# Minibinder variants against a Thermoanaerobacteraceae iron-only hydrogenase system regulator

The starting design is an 88-residue minibinder that lays its third helix across the β-sheet of the target, an iron-only hydrogenase system regulator, and pairs its second strand with the sheet's edge. All structures and outcomes here are predicted, and none is measured.

Target sequence: MSLYIVGISVDNRSEFGVKVQEVLTKHGENIIARFGIHDSQNGSGIITLNVRGDKKFMEELAEELTAIPTVTVKYVDLK

Starting design: SEEDEEDEAADEEAERLLAGYLRMPRSVMRRLRAAGLSNEEIAAHSRIMNEIARARGIPVEAVSAESDDDVDLTQDANGTVNVTFRLR

The two are predicted to dock like this:
């Protein structure tokens, strides 16, 4: 079981933000903290997460998120 | 008191780790620590947000928080802590 910090960038949040939220809600038990910067005027967003899980879980989460158009994902294993 | 000194020391450590990245008020950092995040985790969030913001051309200064009024902090029913920075 590891702790990850995950960075997520979304363009065109009005169209794709709901799909991002759906993925995060599905995995809500693994998300300890969520940080967000919302540019409501331009419809873009930056999200970071503190995620608890193993490597397989983190890889699956990243695949689910990057499957959404405009979404990029980066993560770091803290330990 | 000794507890206040320990809190101040933890705040100072976090401020050193956040130097050059997105800053957060001590009150926000204390709430995050109470929710179970370490100063390293707080700093990692700040660093990653800063990197993404810079890549997108968002000025880091515009998103840094100087007071509790600049940050919405809530907690979901499942215990997830949500931190939202208001742009000025």

On helix 3, binder His45, Ile48, Met49 and Ile52 cover a largely nonpolar surface that includes target Ile5, Gly7, Phe35 and Ile46. Binder Glu51 and Arg56 form salt bridges with target Lys74 and Asp11, respectively. Below, residues belong to the binder unless marked as the target's.

Step 1. Leu37Ser/Val81Asp lowers predicted affinity relative to the start. Loop residue 37 trades packing against target Ala33 and Phe35 for a hydrogen bond to target Asn50. On strand 2, Asp81 loses contact with target Ala33 and backbone pairing with target Ile32. Either loss could be responsible.

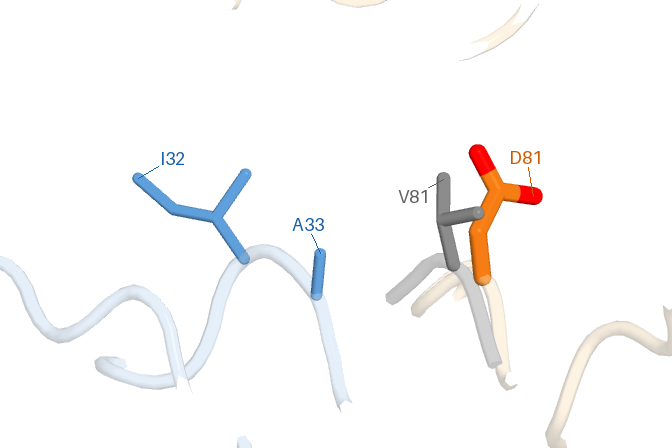
Val81Asp beside target Ile32 and Ala33, with the old side chain gray, the new one orange and target residues blue. Throughout, dashed lines are the polar contacts of just the one model drawn; only those that persist from model to model count as bonds in the text.

Step 2. Glu41Leu/Val83Tyr is a poorer predicted binder than the start. Leucine cannot make the hydrogen bond from helix residue Glu41 to target Asn50, and only grazes target Leu78. Tyr83 keeps valine's strand pairing and contact with target Phe35, though its bulk may also carry a cost.

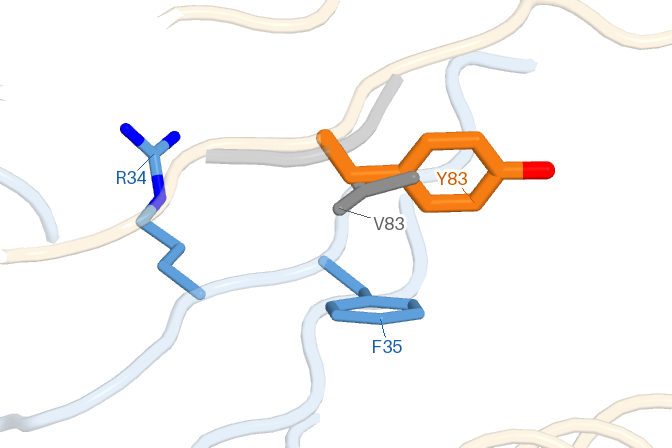
Val83Tyr with target Arg34 and Phe35.

Step 3. Thr80Ser leaves predicted affinity about level. The hydroxyl on this strand residue still bonds to the backbone of target Ile31, while packing against target Ile31 and Ala33 disappears. Threonine's methyl group seems to add little.

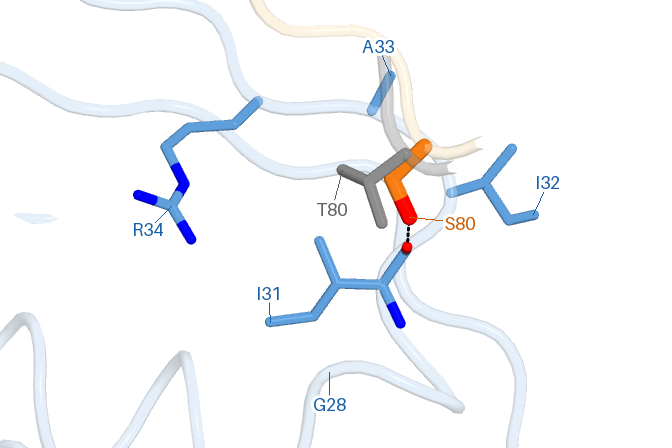
Thr80Ser near target Gly28, Ile31 and Ala33.

Step 4. With Val81Ile, the design is about as likely to bind as the start, by the model. Contact with target Ala33 goes, but the backbone bonds to target Ile32 and Arg34 persist, as suits another β-branched, strand-favoring residue.

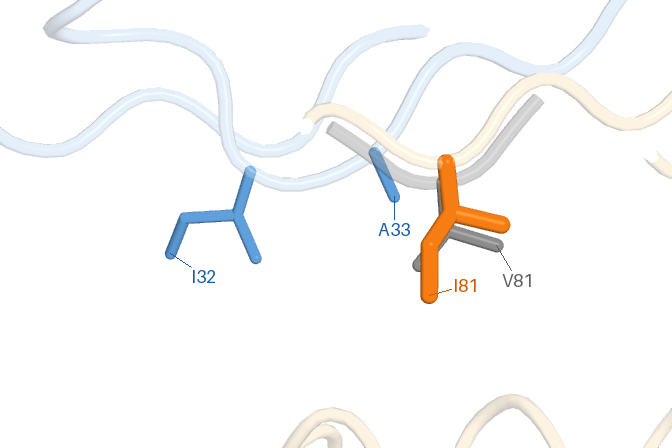
Val81Ile next to target Ile32 and Ala33.

Step 5. Predicted affinity falls with His45Leu/Ile52Glu. Leu45 stays against target Ile5 and Phe35 but lacks histidine's hydrogen bond to target Thr48. Glu52 leaves target Gly7 and puts a charge against target Ile46, plausibly a poor match for a nonpolar patch.

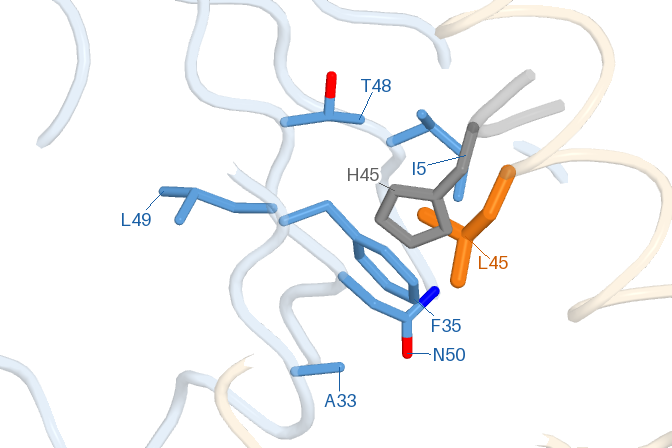
His45Leu among target Ile5, Phe35, Thr48 and Asn50.

Step 6. Asn82Glu/Val83Trp is less likely to bind than the start, by the model. Glu82 rests against target Arg34, which asparagine only brushes, and Trp83 retains the strand pairing and contact with target Phe35. These contacts do not explain the decline.

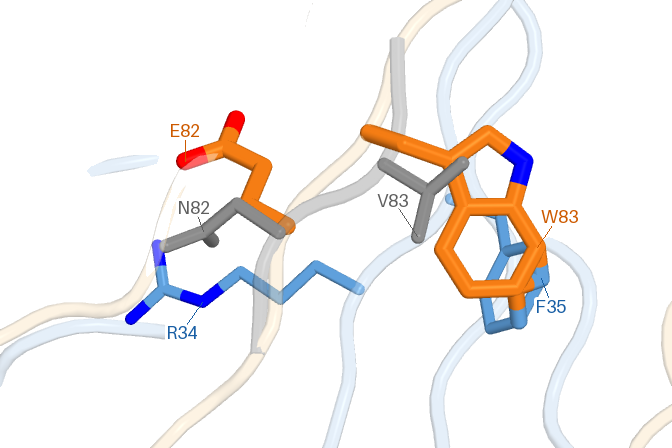
Asn82Glu/Val83Trp with target Arg34 and Phe35.

Step 7. Leu37Ile/Ile52Val makes little difference to predicted affinity, so the start remains the best design so far. Ile37 gives up leucine's close packing with target Ala33 and Phe35, which appears dispensable, and the shorter Val52 still reaches target Gly7 and Ile46.

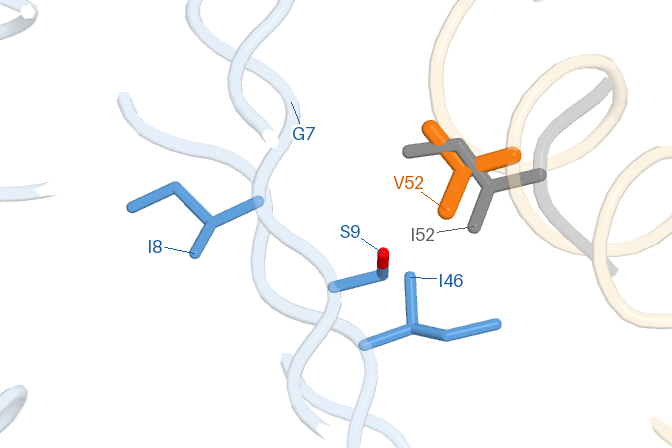
Ile52Val over target Gly7, Ile8, Ser9 and Ile46.

Step 8. Ile48Leu is a better predicted binder and becomes the best design so far. Leucine keeps the contacts with target Ile5 and Thr48 and adds target Val6, Gly7 and Lys74. Branching farther from the backbone probably lets it fill the space above the glycine, and leucine also suits a helix.

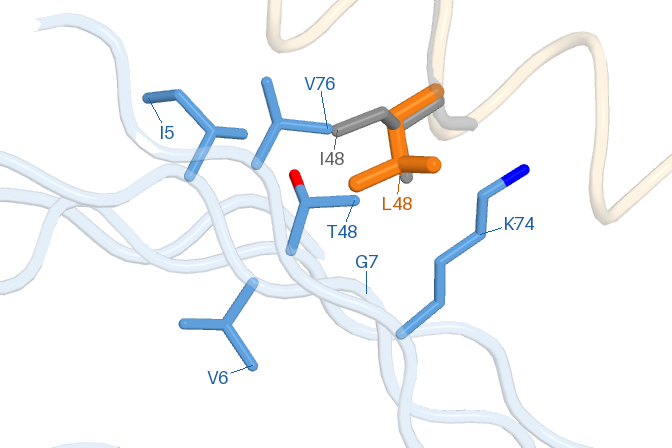
Ile48Leu among target Ile5, Val6, Gly7, Thr48 and Lys74.

Step 9. Ala44Asn/Phe85Thr makes predicted affinity fall steeply. Polar Asn44, on helix 3, loses alanine's contact with target Ile5. Thr85 extends backbone pairing to target His38 but no longer touches target Phe35. Lost nonpolar packing at either site may outweigh the added bond.

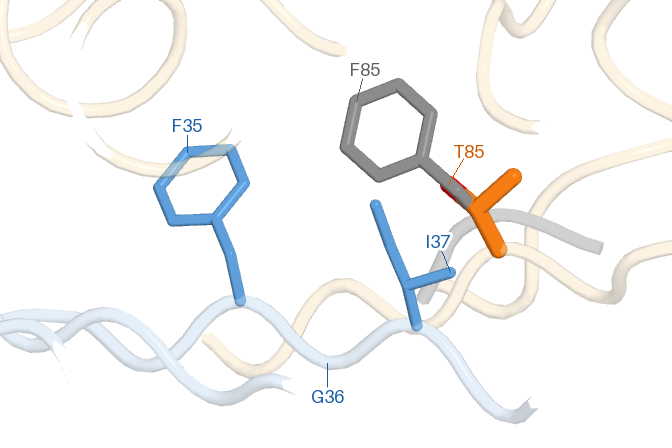
Phe85Thr beside target Phe35, Gly36 and Ile37.

Step 10. Predicted affinity rises with His45Ser, which is carried forward alongside Leu48. Serine sheds histidine's contacts with target Ile5, Thr48 and Leu49, yet still touches target Phe35 and hydrogen-bonds to target Asn50. Met49 now reaches target Ile46, suggesting that the smaller residue lets the helix settle better.

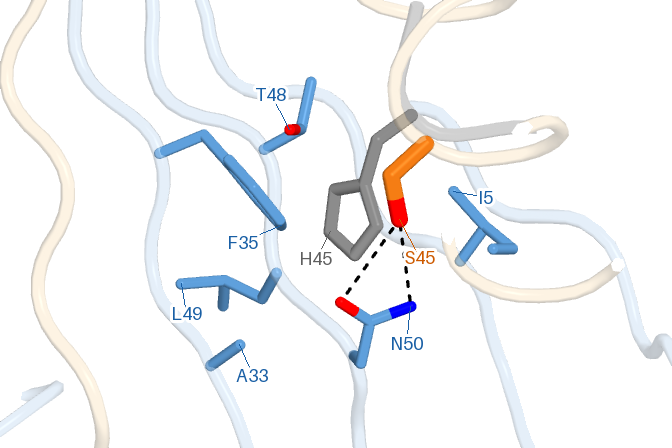
His45Ser with target Ile5, Phe35, Thr48 and Asn50.

Step 11. Glu41Gln roughly matches the best design so far in predicted affinity and is not kept. Both side chains lie against target Leu3, and glutamine also meets target Leu78. The negative charge seems unnecessary here.

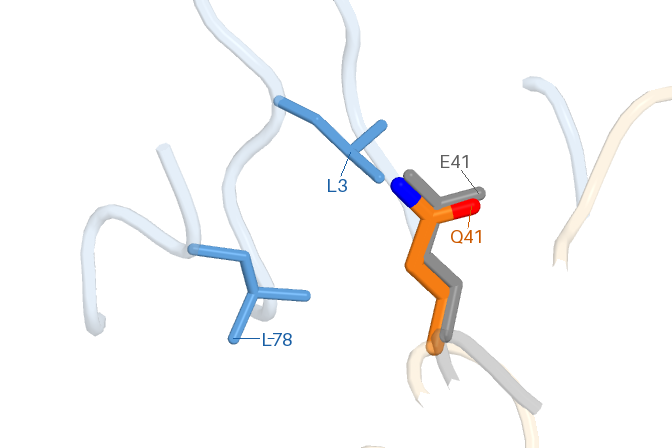
Glu41Gln near target Leu3 and Leu78.

Step 12. Leu37Pro/Glu51Lys is a far poorer predicted binder. Lys51 replaces the salt bridge to target Lys74 with a like charge, and Leu48 loses touch with that lysine too. Pro37 shifts from target Ile32 and Asn50 to target Ala33, while Met24 and Phe85 come away from target Phe35. Both repulsion and a distorted loop are plausible causes.

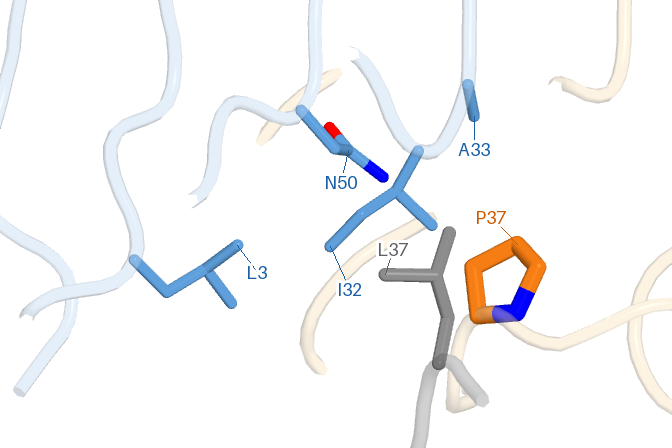
Leu37Pro with target Leu3, Ile32, Ala33 and Asn50.

Step 13. Ile52Met/Leu87Arg is more likely to bind, by the model, and both substitutions are kept. Flexible Met52 holds on to target Gly7 and Ile46 and gains target Ile8 and Ser9, though it leaves target Lys74. Near the C-terminus, Arg87 gives up leucine's contact with target Ile37 but forms a salt bridge with target Asp39, and both it and Phe85 pair with the backbone of target His38. The benefit could come from either site.

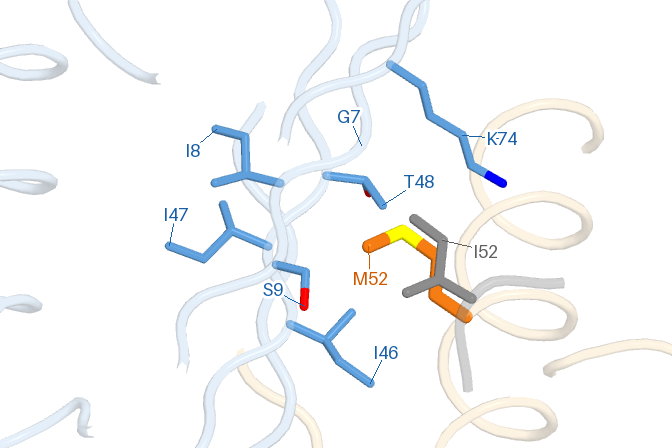
Ile52Met over target Gly7, Ile8, Ser9 and Ile46.

Step 14. Leu32Val/Asn50Ser raises predicted affinity and becomes the best design so far. On helix 2, Val32 touches target Phe35 as leucine does, and binder residue 50 has no lasting target contact in either form. Any effect is probably indirect: Leu22 takes over from Met49 against target Ile37, and Met52 reaches target Lys74.

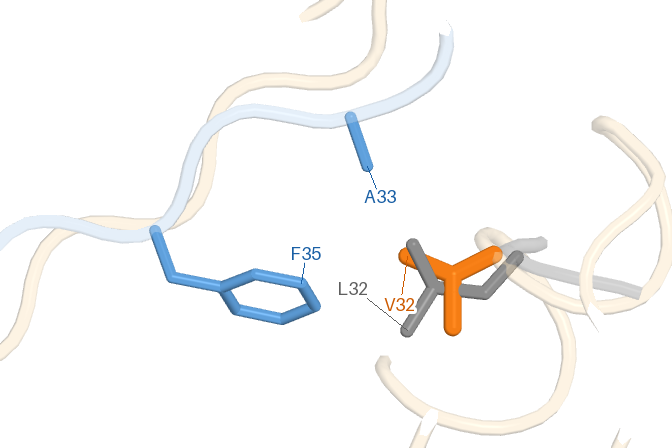
Leu32Val beside target Ala33 and Phe35.

Step 15. Ala44Leu is neither a better nor a poorer predicted binder, and alanine stays. Leucine adds contact with target Leu78, but Leu48 slips off target Ile5 and Gly7, so the gain and loss may cancel.

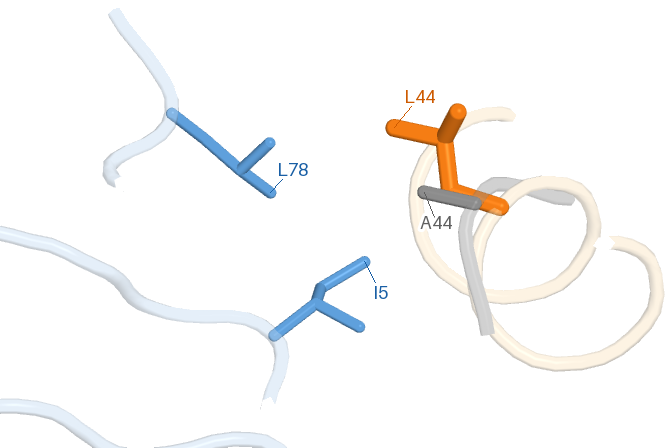
Ala44Leu with target Ile5 and Leu78.

Step 16. With Ser45Trp/Val81Asp, predicted affinity falls sharply. Trp45 hydrogen-bonds to target Thr48 instead of target Asn50 and reaches target Ile5, while Ala44, Leu48 and Met52 all lose some packing, as though the large ring crowds the helix. Asp81 again loses backbone pairing with target Ile32, so both may contribute.

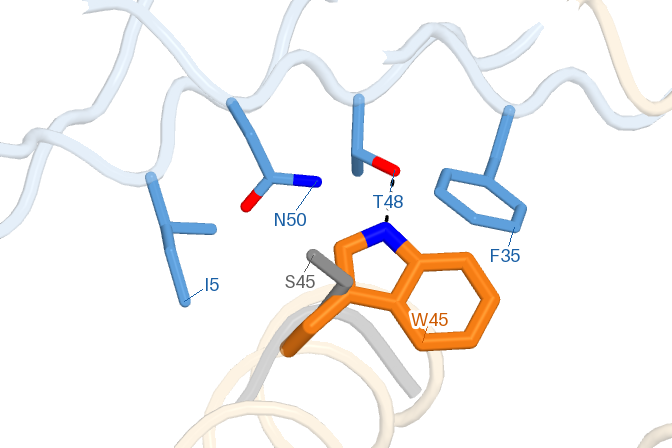
Ser45Trp among target Ile5, Phe35, Thr48 and Asn50.

Step 17. Met49Trp/Phe85Thr is much less likely to bind, by the model. Trp49 adds target Gly36 and Ile37 to methionine's contacts, but Leu22 parts from target Ile37 and Ala44 from target Ile5. Thr85 preserves the backbone pairing. Crowding at 49 or the missing ring at 85 could be the cause.

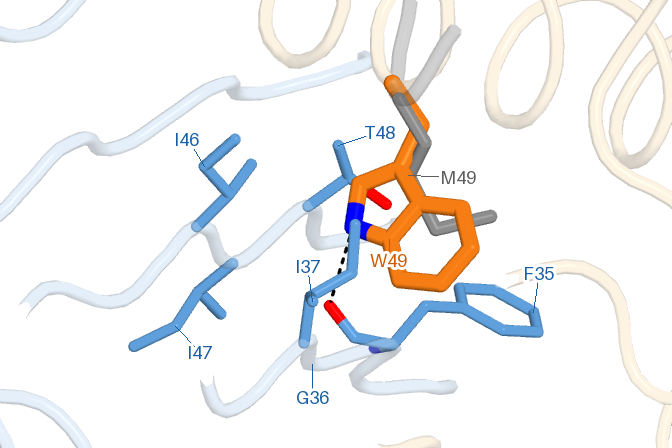
Met49Trp against target Phe35, Gly36, Ile37 and Thr48.

Step 18. Ala44Val/Asn82Trp leaves predicted affinity essentially unchanged and is not kept. Val44 touches target Ile5 as alanine does. Trp82 lies against target Gln21 and Arg34, where asparagine makes only glancing contact with the arginine, but the extra packing brings no evident net benefit.

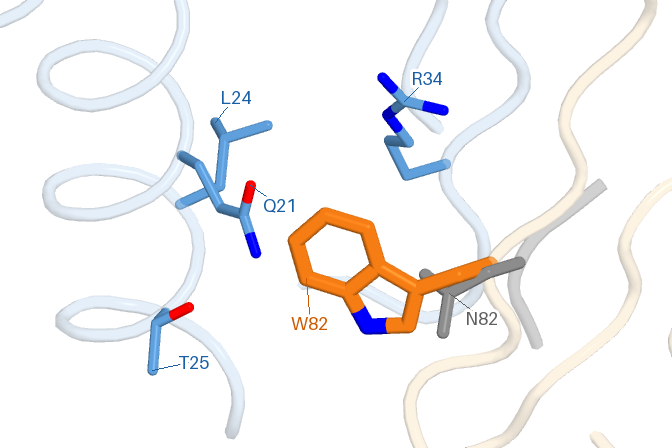
Asn82Trp near target Gln21, Leu24, Thr25 and Arg34.

The best design overall comes from step 14 and carries Leu32Val/His45Ser/Ile48Leu/Asn50Ser/Ile52Met/Leu87Arg. It is a far better predicted binder than the start, and its interface is modelled with confidence.

Final design: SEEDEEDEAADEEAERLLAGYLRMPRSVMRRVRAAGLSNEEIAASSRLMSEMARARGIPVEAVSAESDDDVDLTQDANGTVNVTFRRR

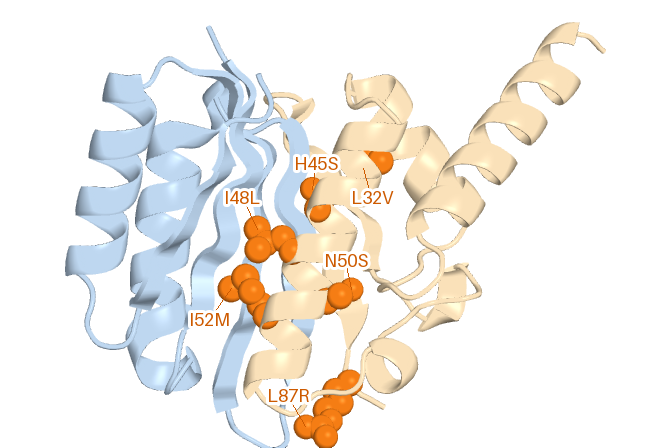
The final complex, with the target pale blue, the binder pale orange and side chains that differ from the start as orange spheres.

Against this target, the predictions favor a helix fitted closely to the sheet. The clearest evidence supports leucine at 48, over target Ile5 and Gly7, and a small hydrogen-bonding serine at 45, facing target Asn50. The favored design also has flexible, nonpolar methionines at 49 and 52, and complementary charges at Glu51, Arg56 and Arg87 for target Lys74, Asp11 and Asp39. Met52 and Arg87 are supported only as a pair, as are Val32 and Ser50.

The predictions also favor a strand paired along target Ile32 to His38, with valine or isoleucine at 81, valine at 83 and phenylalanine at 85. Positions 44 and 82 tolerate larger nonpolar side chains without gain. Substitutions to avoid are less certain, because each appears only alongside another. The strongest suspects are aspartate at 81, threonine at 85 and large aromatics at 83, which recur in poorer predicted binders, followed by tryptophan at 45 or 49, proline at 37, asparagine at 44, lysine at 51 and glutamate at 52.